Client: My target is a response regulator transcription factor from Bacteroidota, possibly just one domain: MSSSIRVLLTDDHEIILDSLSLLLSRIEGVEVIGTLNDSRQVVNFLHENEVDILLTDMDMPLLNGINLTLQVRQQFPQIKVLMLTVSEDADKIREAFRAGISGYVMKRAGKAELEKAIKTLARGEKYFSESVMTQLMALPVDTIRPSDEAPAPITPLTDREIEIIKLVAQELSTNAIADKLFISPGTVETHRHNILRKLGVKNSIGIIKYAVKHGLL

My starting design is a 64-residue minibinder: SEEEMLARTLSSLREESRKMDFEDNPRLQWAYRLYLEVYEEVRRERRRRRGRGRDDDDEDEDRR

Backbone model:
Amino acid sequence: MSSSIRVLLTDDHEIILDSLSLLLSRIEGVEVIGTLNDSRQVVNFLHENEVDILLTDMDMPLLNGINLTLQVRQQFPQIKVLMLTVSEDADKIREAFRAGISGYVMKRAGKAELEKAIKTLARGEKYFSESVMTQLMALPVDTIRPSDEAPAPITPLTDREIEIIKLVAQELSTNAIADKLFISPGTVETHRHNILRKLGVKNSIGIIKYAVKHGLL
Amino acid sequence: SEEEMLARTLSSLREESRKMDFEDNPRLQWAYRLYLEVYEEVRRERRRRRGRGRDDDDEDEDRR
Repeated sequence: MSSSIRVLLTDDHEIILDSLSLLLSRIEGVEVIGTLNDSRQVVNFLHENEVDILLTDMDMPLLNGINLTLQVRQQFPQIKVLMLTVSEDADKIREAFRAGISGYVMKRAGKAELEKAIKTLARGEKYFSESVMTQLMALPVDTIRPSDEAPAPITPLTDREIEIIKLVAQELSTNAIADKLFISPGTVETHRHNILRKLGVKNSIGIIKYAVKHGLL
Repeated sequence: SEEEMLARTLSSLREESRKMDFEDNPRLQWAYRLYLEVYEEVRRERRRRRGRGRDDDDEDEDRR
């Protein structure tokens, strides 16, 4: 049995990868075996490397942390996922919980909390920071029950979905998008629904904010 | 040295954080916190090593 917990980091900001990997390298019993700036590379990395815990950002372009979690849990159910975020958005916390994360901490955690979270997950236990637990406890009881259903298959954003995100960010109407892409307005709405789910946002304003934040313009 | 590199990194991040008063950047704030924790730990380890060395090399230059 390995004496070190093998950790993979993914975040679309290099400064986070650099600072976090340096901090974690000073935790006894923890080894950072890789950092990935592009979450779409995670599954390929996992095929070639043994990983115990995936530390992932929630808001990443093209493949966000929730959908990454579903992908990883489908192919590598033994890997524990610890999600990191700046946000206490209750809806995102709920979605991550339903995706099967093992832990959820805020991007203000220091060495002691990160060590505790990582080692808790390695023991097969769940870890949620106190602030995240407060948000979960504030939700109606039926919204915090974990699902026993198998996770739905998750794919990254398709090329067509990326096109639609960019057009939504340009404030084109559904009909204008349909005309431009030579598809029906109903098909555009199906793509928008899938985009909302894949991005973890609730409406077109969320799509626009996501596009601006991640440079999909 | 590692300590000097971390001190320079912290100074740069602190300067950038002040420039962003209007546009808050929690990513930079968290990176700063993470580097600071490592810096403080490196400093504590250096002082412990010097303490042990001073015990062995009694009356070293630390007295000047």

Where does it sit?

Consultant: Mostly, its second helix lies across the target's hydrophobic Ile15, Ile16, Leu20, Leu22 and Leu23, bordered by Arg26, Lys111 and a loop from Lys107 to Gly110. All structures and outcomes here come from comparing computed predictions, with nothing measured. In each contact, the binder residue comes first, followed by its target partners.

Client: What does W30M do in the first trial?

Consultant: Trp30 rests against Ile16, Leu20, Lys107 and Arg108, and hydrogen-bonds to Ala109's backbone. The edit is predicted to bind worse. Met30 loses Arg108 and that bond, suggesting that a ring bearing a hydrogen-bond donor suits this spot.

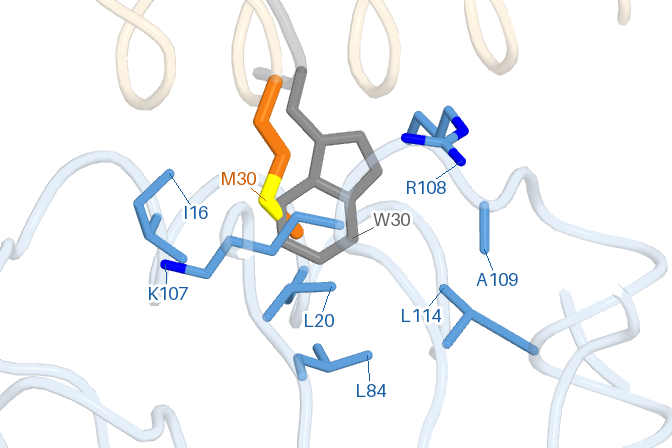
W30M near target Ile16, Leu20 and Ala109, with the old side chain gray, the new one orange and target residues blue. Dashes in these pictures mark polar contacts in a single prediction; only those that persist from model to model count as bonds in the text.

Client: And T9V, in the first helix?

Consultant: Thr9 has no lasting target contact. Predicted affinity increases, making this the running best. Val9 meets Asp18 and Leu22, and binder Met5 also reaches Leu22. Replacing a hydroxyl with a methyl probably suits that leucine's greasy surface.

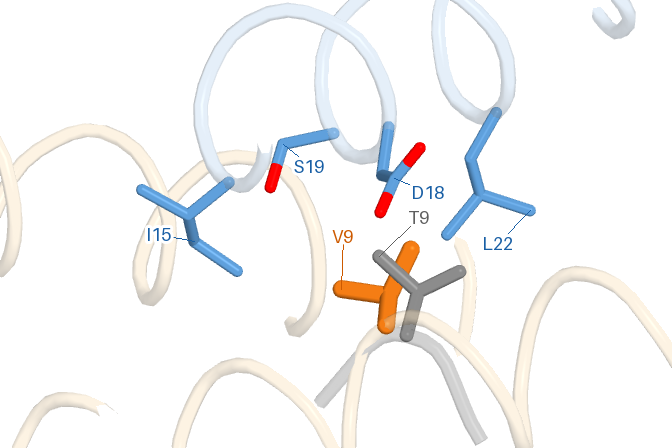
T9V near target Asp18 and Leu22, with the old binder laid onto the new pose.

Client: What about W30E?

Consultant: Trp30 still lies between the target's Ile16 and loop. This ranks far worse, with no reliable placement of the binder. Burying a charge among hydrophobic side chains is probably costly, despite the basic residues nearby.

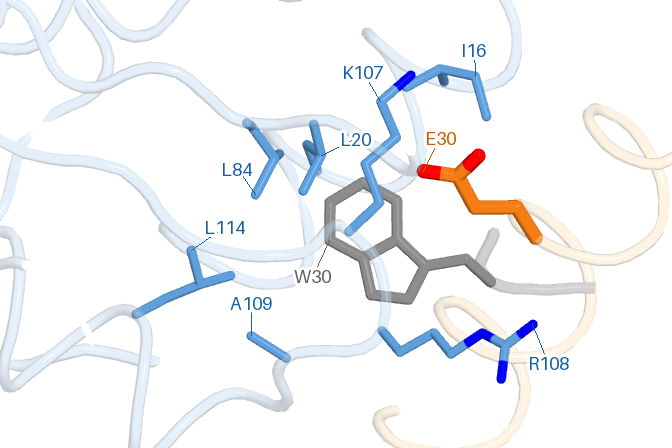
W30E near target Ile16, Leu20, Lys107 and Arg108.

Client: How do E2F, A31I and R33V fare together?

Consultant: Glu2 forms a salt bridge with Arg26, Ala31's backbone hydrogen-bonds to Ser19, and Arg33 bonds to Arg108's backbone. Predicted binding is greatly reduced, and the binder's position becomes uncertain. Lost polar bonds or crowding by isoleucine could be responsible, but the effects cannot be separated.

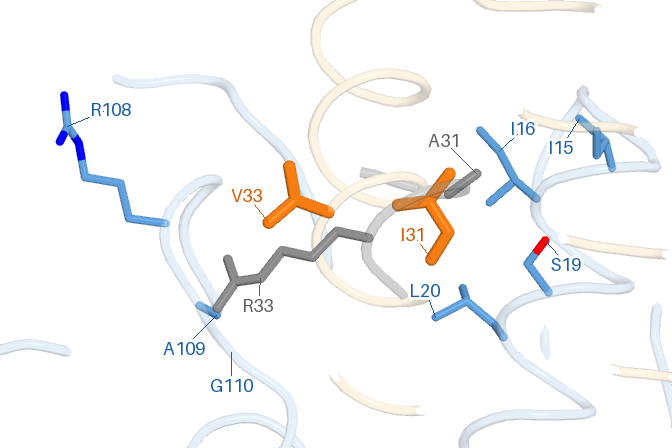
A31I and R33V near target Ile15, Ser19 and Arg108.

Client: And L28M with E45F?

Consultant: Leu28 has no regular partner, while Glu45 pairs with Arg26. Predicted affinity decreases sharply. Met28 reaches Ile15, but Phe45 makes no stable contact. The lost salt bridge may outweigh the new packing, though neither edit is tested alone.

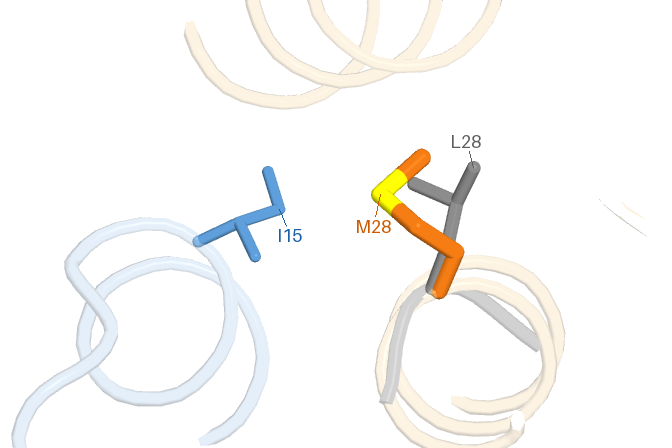
L28M near target Ile15, with the old binder laid onto the new pose.

Client: What happens with W30F, E37V and E41S?

Consultant: Trp30 bonds to Ala109's backbone and Glu37 to Lys111's, while Glu41 forms salt bridges with Arg26 and Lys111. The combination is predicted to bind far worse, yielding no dependable complex. The replacements cannot reproduce those interactions, which plausibly explains their joint cost.

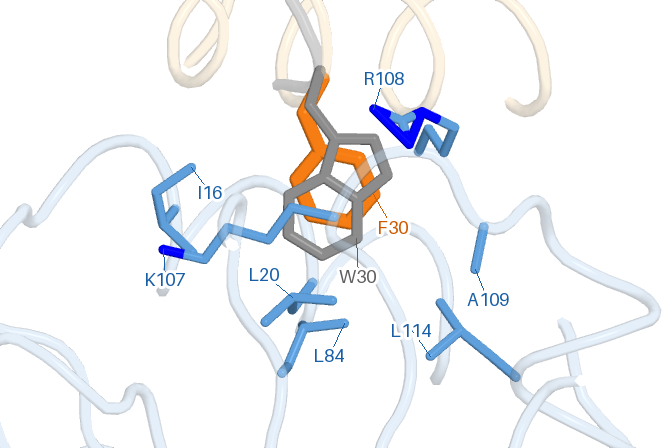
W30F near target Ile16, Lys107 and Ala109.

Client: What about L6V with L34K?

Consultant: Leu6 touches Leu22, and Leu34 covers Ser19, Leu20 and Leu23. This ranks much worse, with no trustworthy binding arrangement. I suspect the lysine's charge is poorly tolerated against leucines, although shortening the binder's residue 6 could contribute.

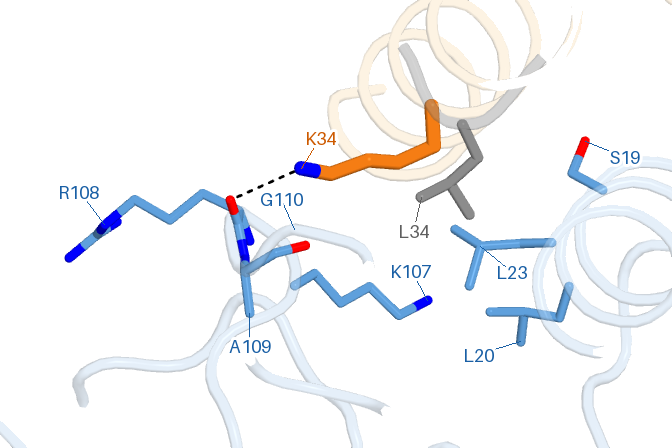
L34K near target Ser19, Leu20 and Leu23.

Client: And R27Q with V42A?

Consultant: Arg27 lies against His13 and Ile16, hydrogen-bonding to the histidine, while Val42 only grazes Arg26. Predicted binding is improved, so both edits join the running best. Gln27 keeps that packing but now touches and hydrogen-bonds to Lys107, and Ala42 remains peripheral. Removing a positive charge beside the target's lysine may help, though the credit belongs to the pair.

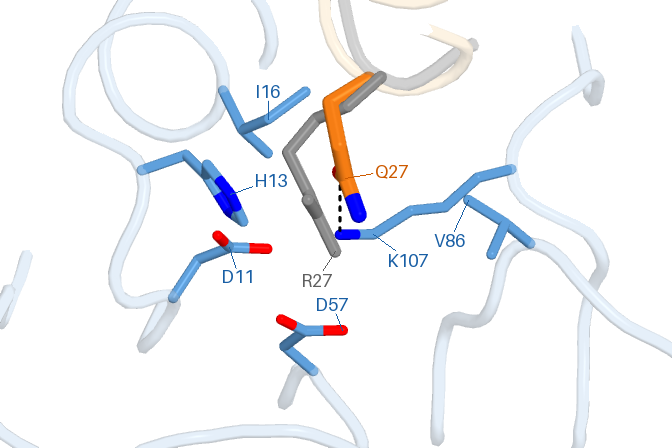
R27Q near target His13, Ile16 and Lys107.

Client: What does R33N do?

Consultant: Arg33 hydrogen-bonds to Arg108's backbone. The edit is expected to reduce affinity. Asn33 has no consistent contact, probably because it is too short to reach the loop. The binder's Met5 and Leu6 also lose their hold on Leu22.

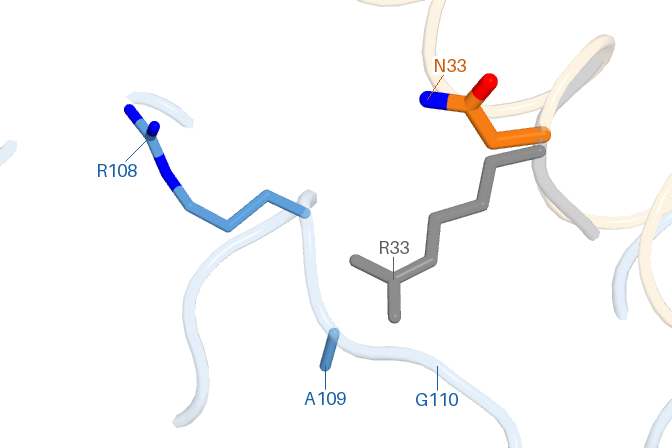
R33N near target Arg108, Ala109 and Gly110.

Client: How about V9Q with V38L?

Consultant: Val9 meets Asp18 and Leu22, and Val38 sits against Leu22, Leu23 and Arg26. Predicted affinity decreases greatly. Gln9 disengages, as do binder Met5 and Leu6, while Leu38 loses Arg26. A loosened first helix is a likely cause, and either edit could contribute.

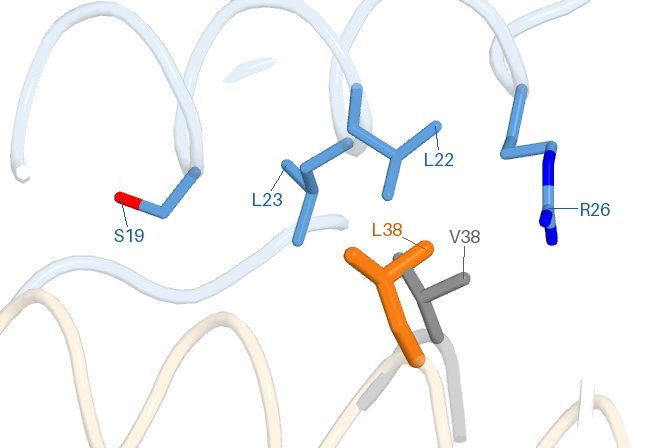
V38L near target Leu22, Leu23 and Arg26.

Client: And R44E?

Consultant: Arg44 has no persistent target partner. Predicted binding is essentially unchanged, and the edit is not kept. Glu44 finds no partner either, which probably explains why reversing the charge matters little.

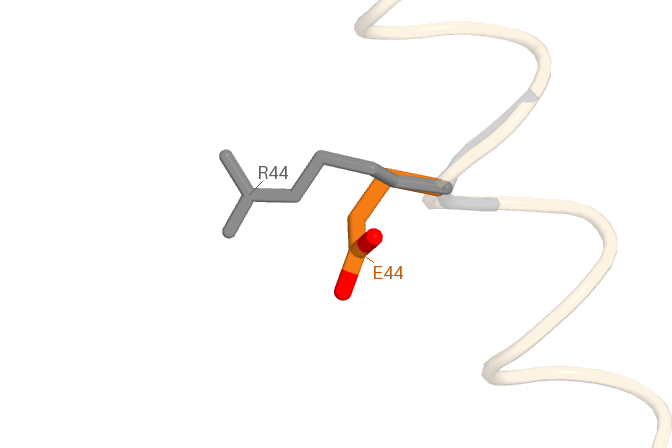
R44E, with no target residue close enough to draw.

Client: What about E41Y?

Consultant: Glu41 lies against Arg26 and Lys111, forming salt bridges with both. The design is predicted to bind much worse. Tyr41 only touches Arg26, and binder Glu45 loses its own salt bridge too. A neutral ring apparently cannot replace an acid between these positive charges.

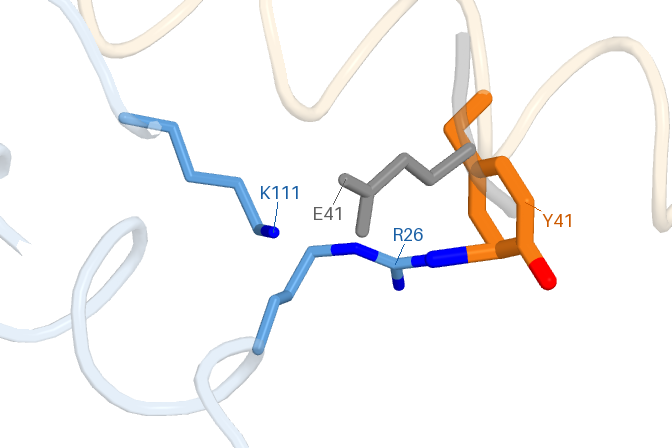
E41Y near target Arg26 and Lys111.

Client: How does the trial with Q27E, V38E and A42D go?

Consultant: Gln27 contacts His13, Ile16 and Lys107, Val38 covers Leu22, Leu23 and Arg26, and Ala42 skims Arg26. It ranks far worse, and no convincing complex emerges. Acids beside hydrophobic residues may cost more than nearby positive charges repay, but no single edit can be blamed.

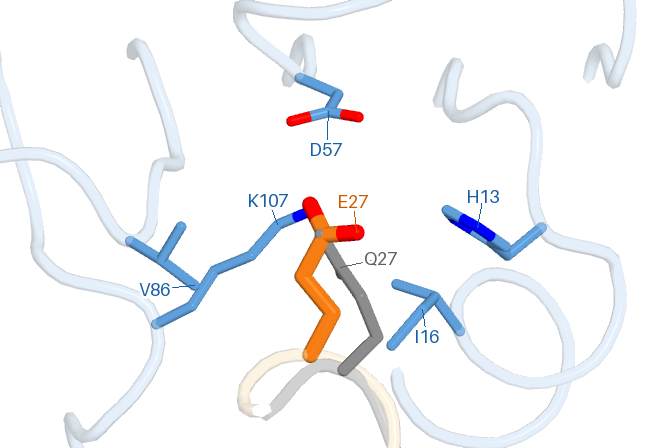
Q27E near target His13, Ile16 and Lys107.

Client: And Y39R?

Consultant: Tyr39 makes no sustained contact with the target. Predicted affinity stays about level, so the running best stands. Arg39 is likewise unengaged, suggesting that this position lies outside the interface.

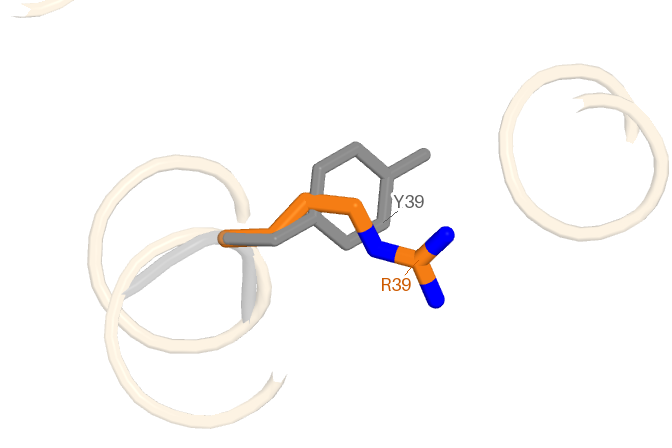
Y39R, with no target residue close enough to draw.

Client: What about L13W, F22P and W30Y?

Consultant: Leu13 touches Ile15, Phe22 sits in a binder loop without a steady partner, and Trp30 packs beside the target's loop, bonding to Ala109's backbone. Together the edits are expected to enhance affinity, and all enter the running best. Tyr30 keeps that bond, loses Leu20 and gains packing against Leu84 and Ala109. Trp13 only brushes Ile15, and Pro22 stays unengaged. Like tryptophan, tyrosine offers a ring and a donor, and it may fit better, though the other edits could help by shaping the binder.

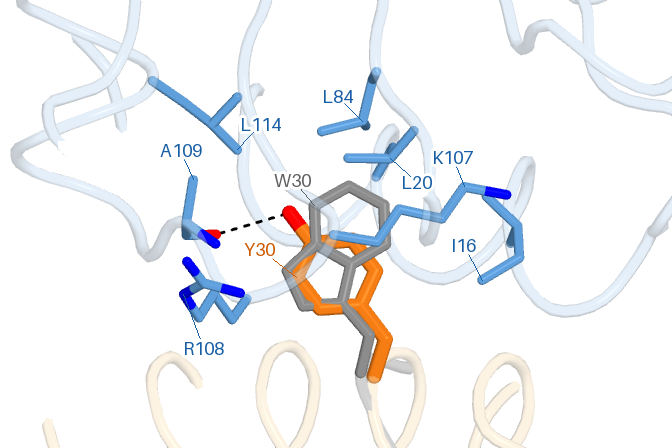
W30Y near target Ile16, Leu84 and Ala109.

Client: And A42D alone?

Consultant: Ala42 scarcely reaches Arg26. Predicted binding is reduced. Asp42 gains a salt bridge to Arg26, but binder Glu41 loses its own, and binder Leu34 loses Leu23. The new acid seems to compete for an arginine that already has a useful partner.

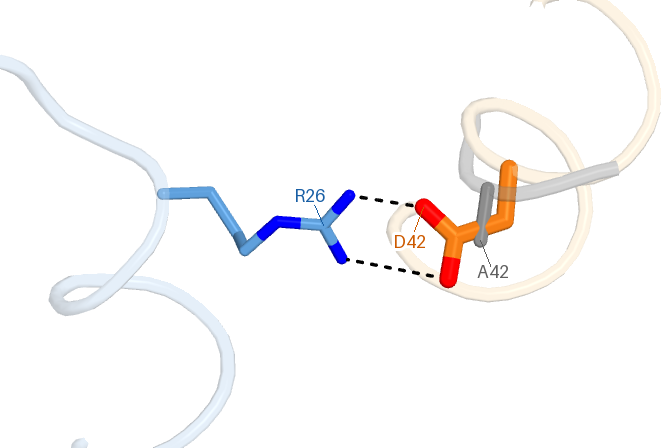
A42D near target Arg26.

Client: Which design is best overall?

Consultant: The one carrying T9V, L13W, F22P, R27Q, W30Y and V42A. It ranks far better than the start, and its interface is predicted with confidence: SEEEMLARVLSSWREESRKMDPEDNPQLQYAYRLYLEVYEEARRERRRRRGRGRDDDDEDEDRR

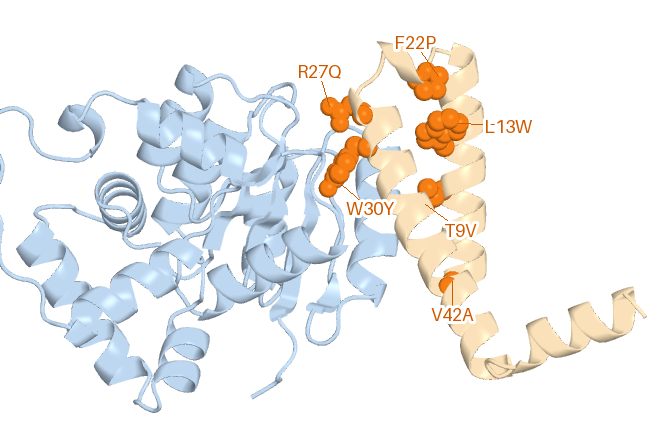
The final complex, with the target pale blue, the binder pale orange and side chains that differ from the start as orange spheres.

Client: So what does this target want from a binder?

Consultant: The predictions favor a hydrophobic center with carefully placed polar edges. Binder Leu34 and Val38 cover the target's leucines, while Met5, Leu6 and Val9 bring the first helix against target Leu22. At binder position 30, they favor an aromatic side chain able to hydrogen-bond to Ala109's backbone. Around it, neutral Gln27 bonds to Lys107 and long Arg33 reaches Arg108's backbone. Binder acids serve the basic edge: Glu37 bonds to Lys111's backbone, Glu41 bridges Arg26 and Lys111, and Glu2 and Glu45 pair with Arg26.

Binder positions 39 and 44 appear tolerant. The predictions argue against putting charge at 30, shortening 33, removing the acid at 41 or adding a rival acid at 42. Less certainly, since those edits come in combinations, they also discourage polar or charged side chains at 9, 34 and 38.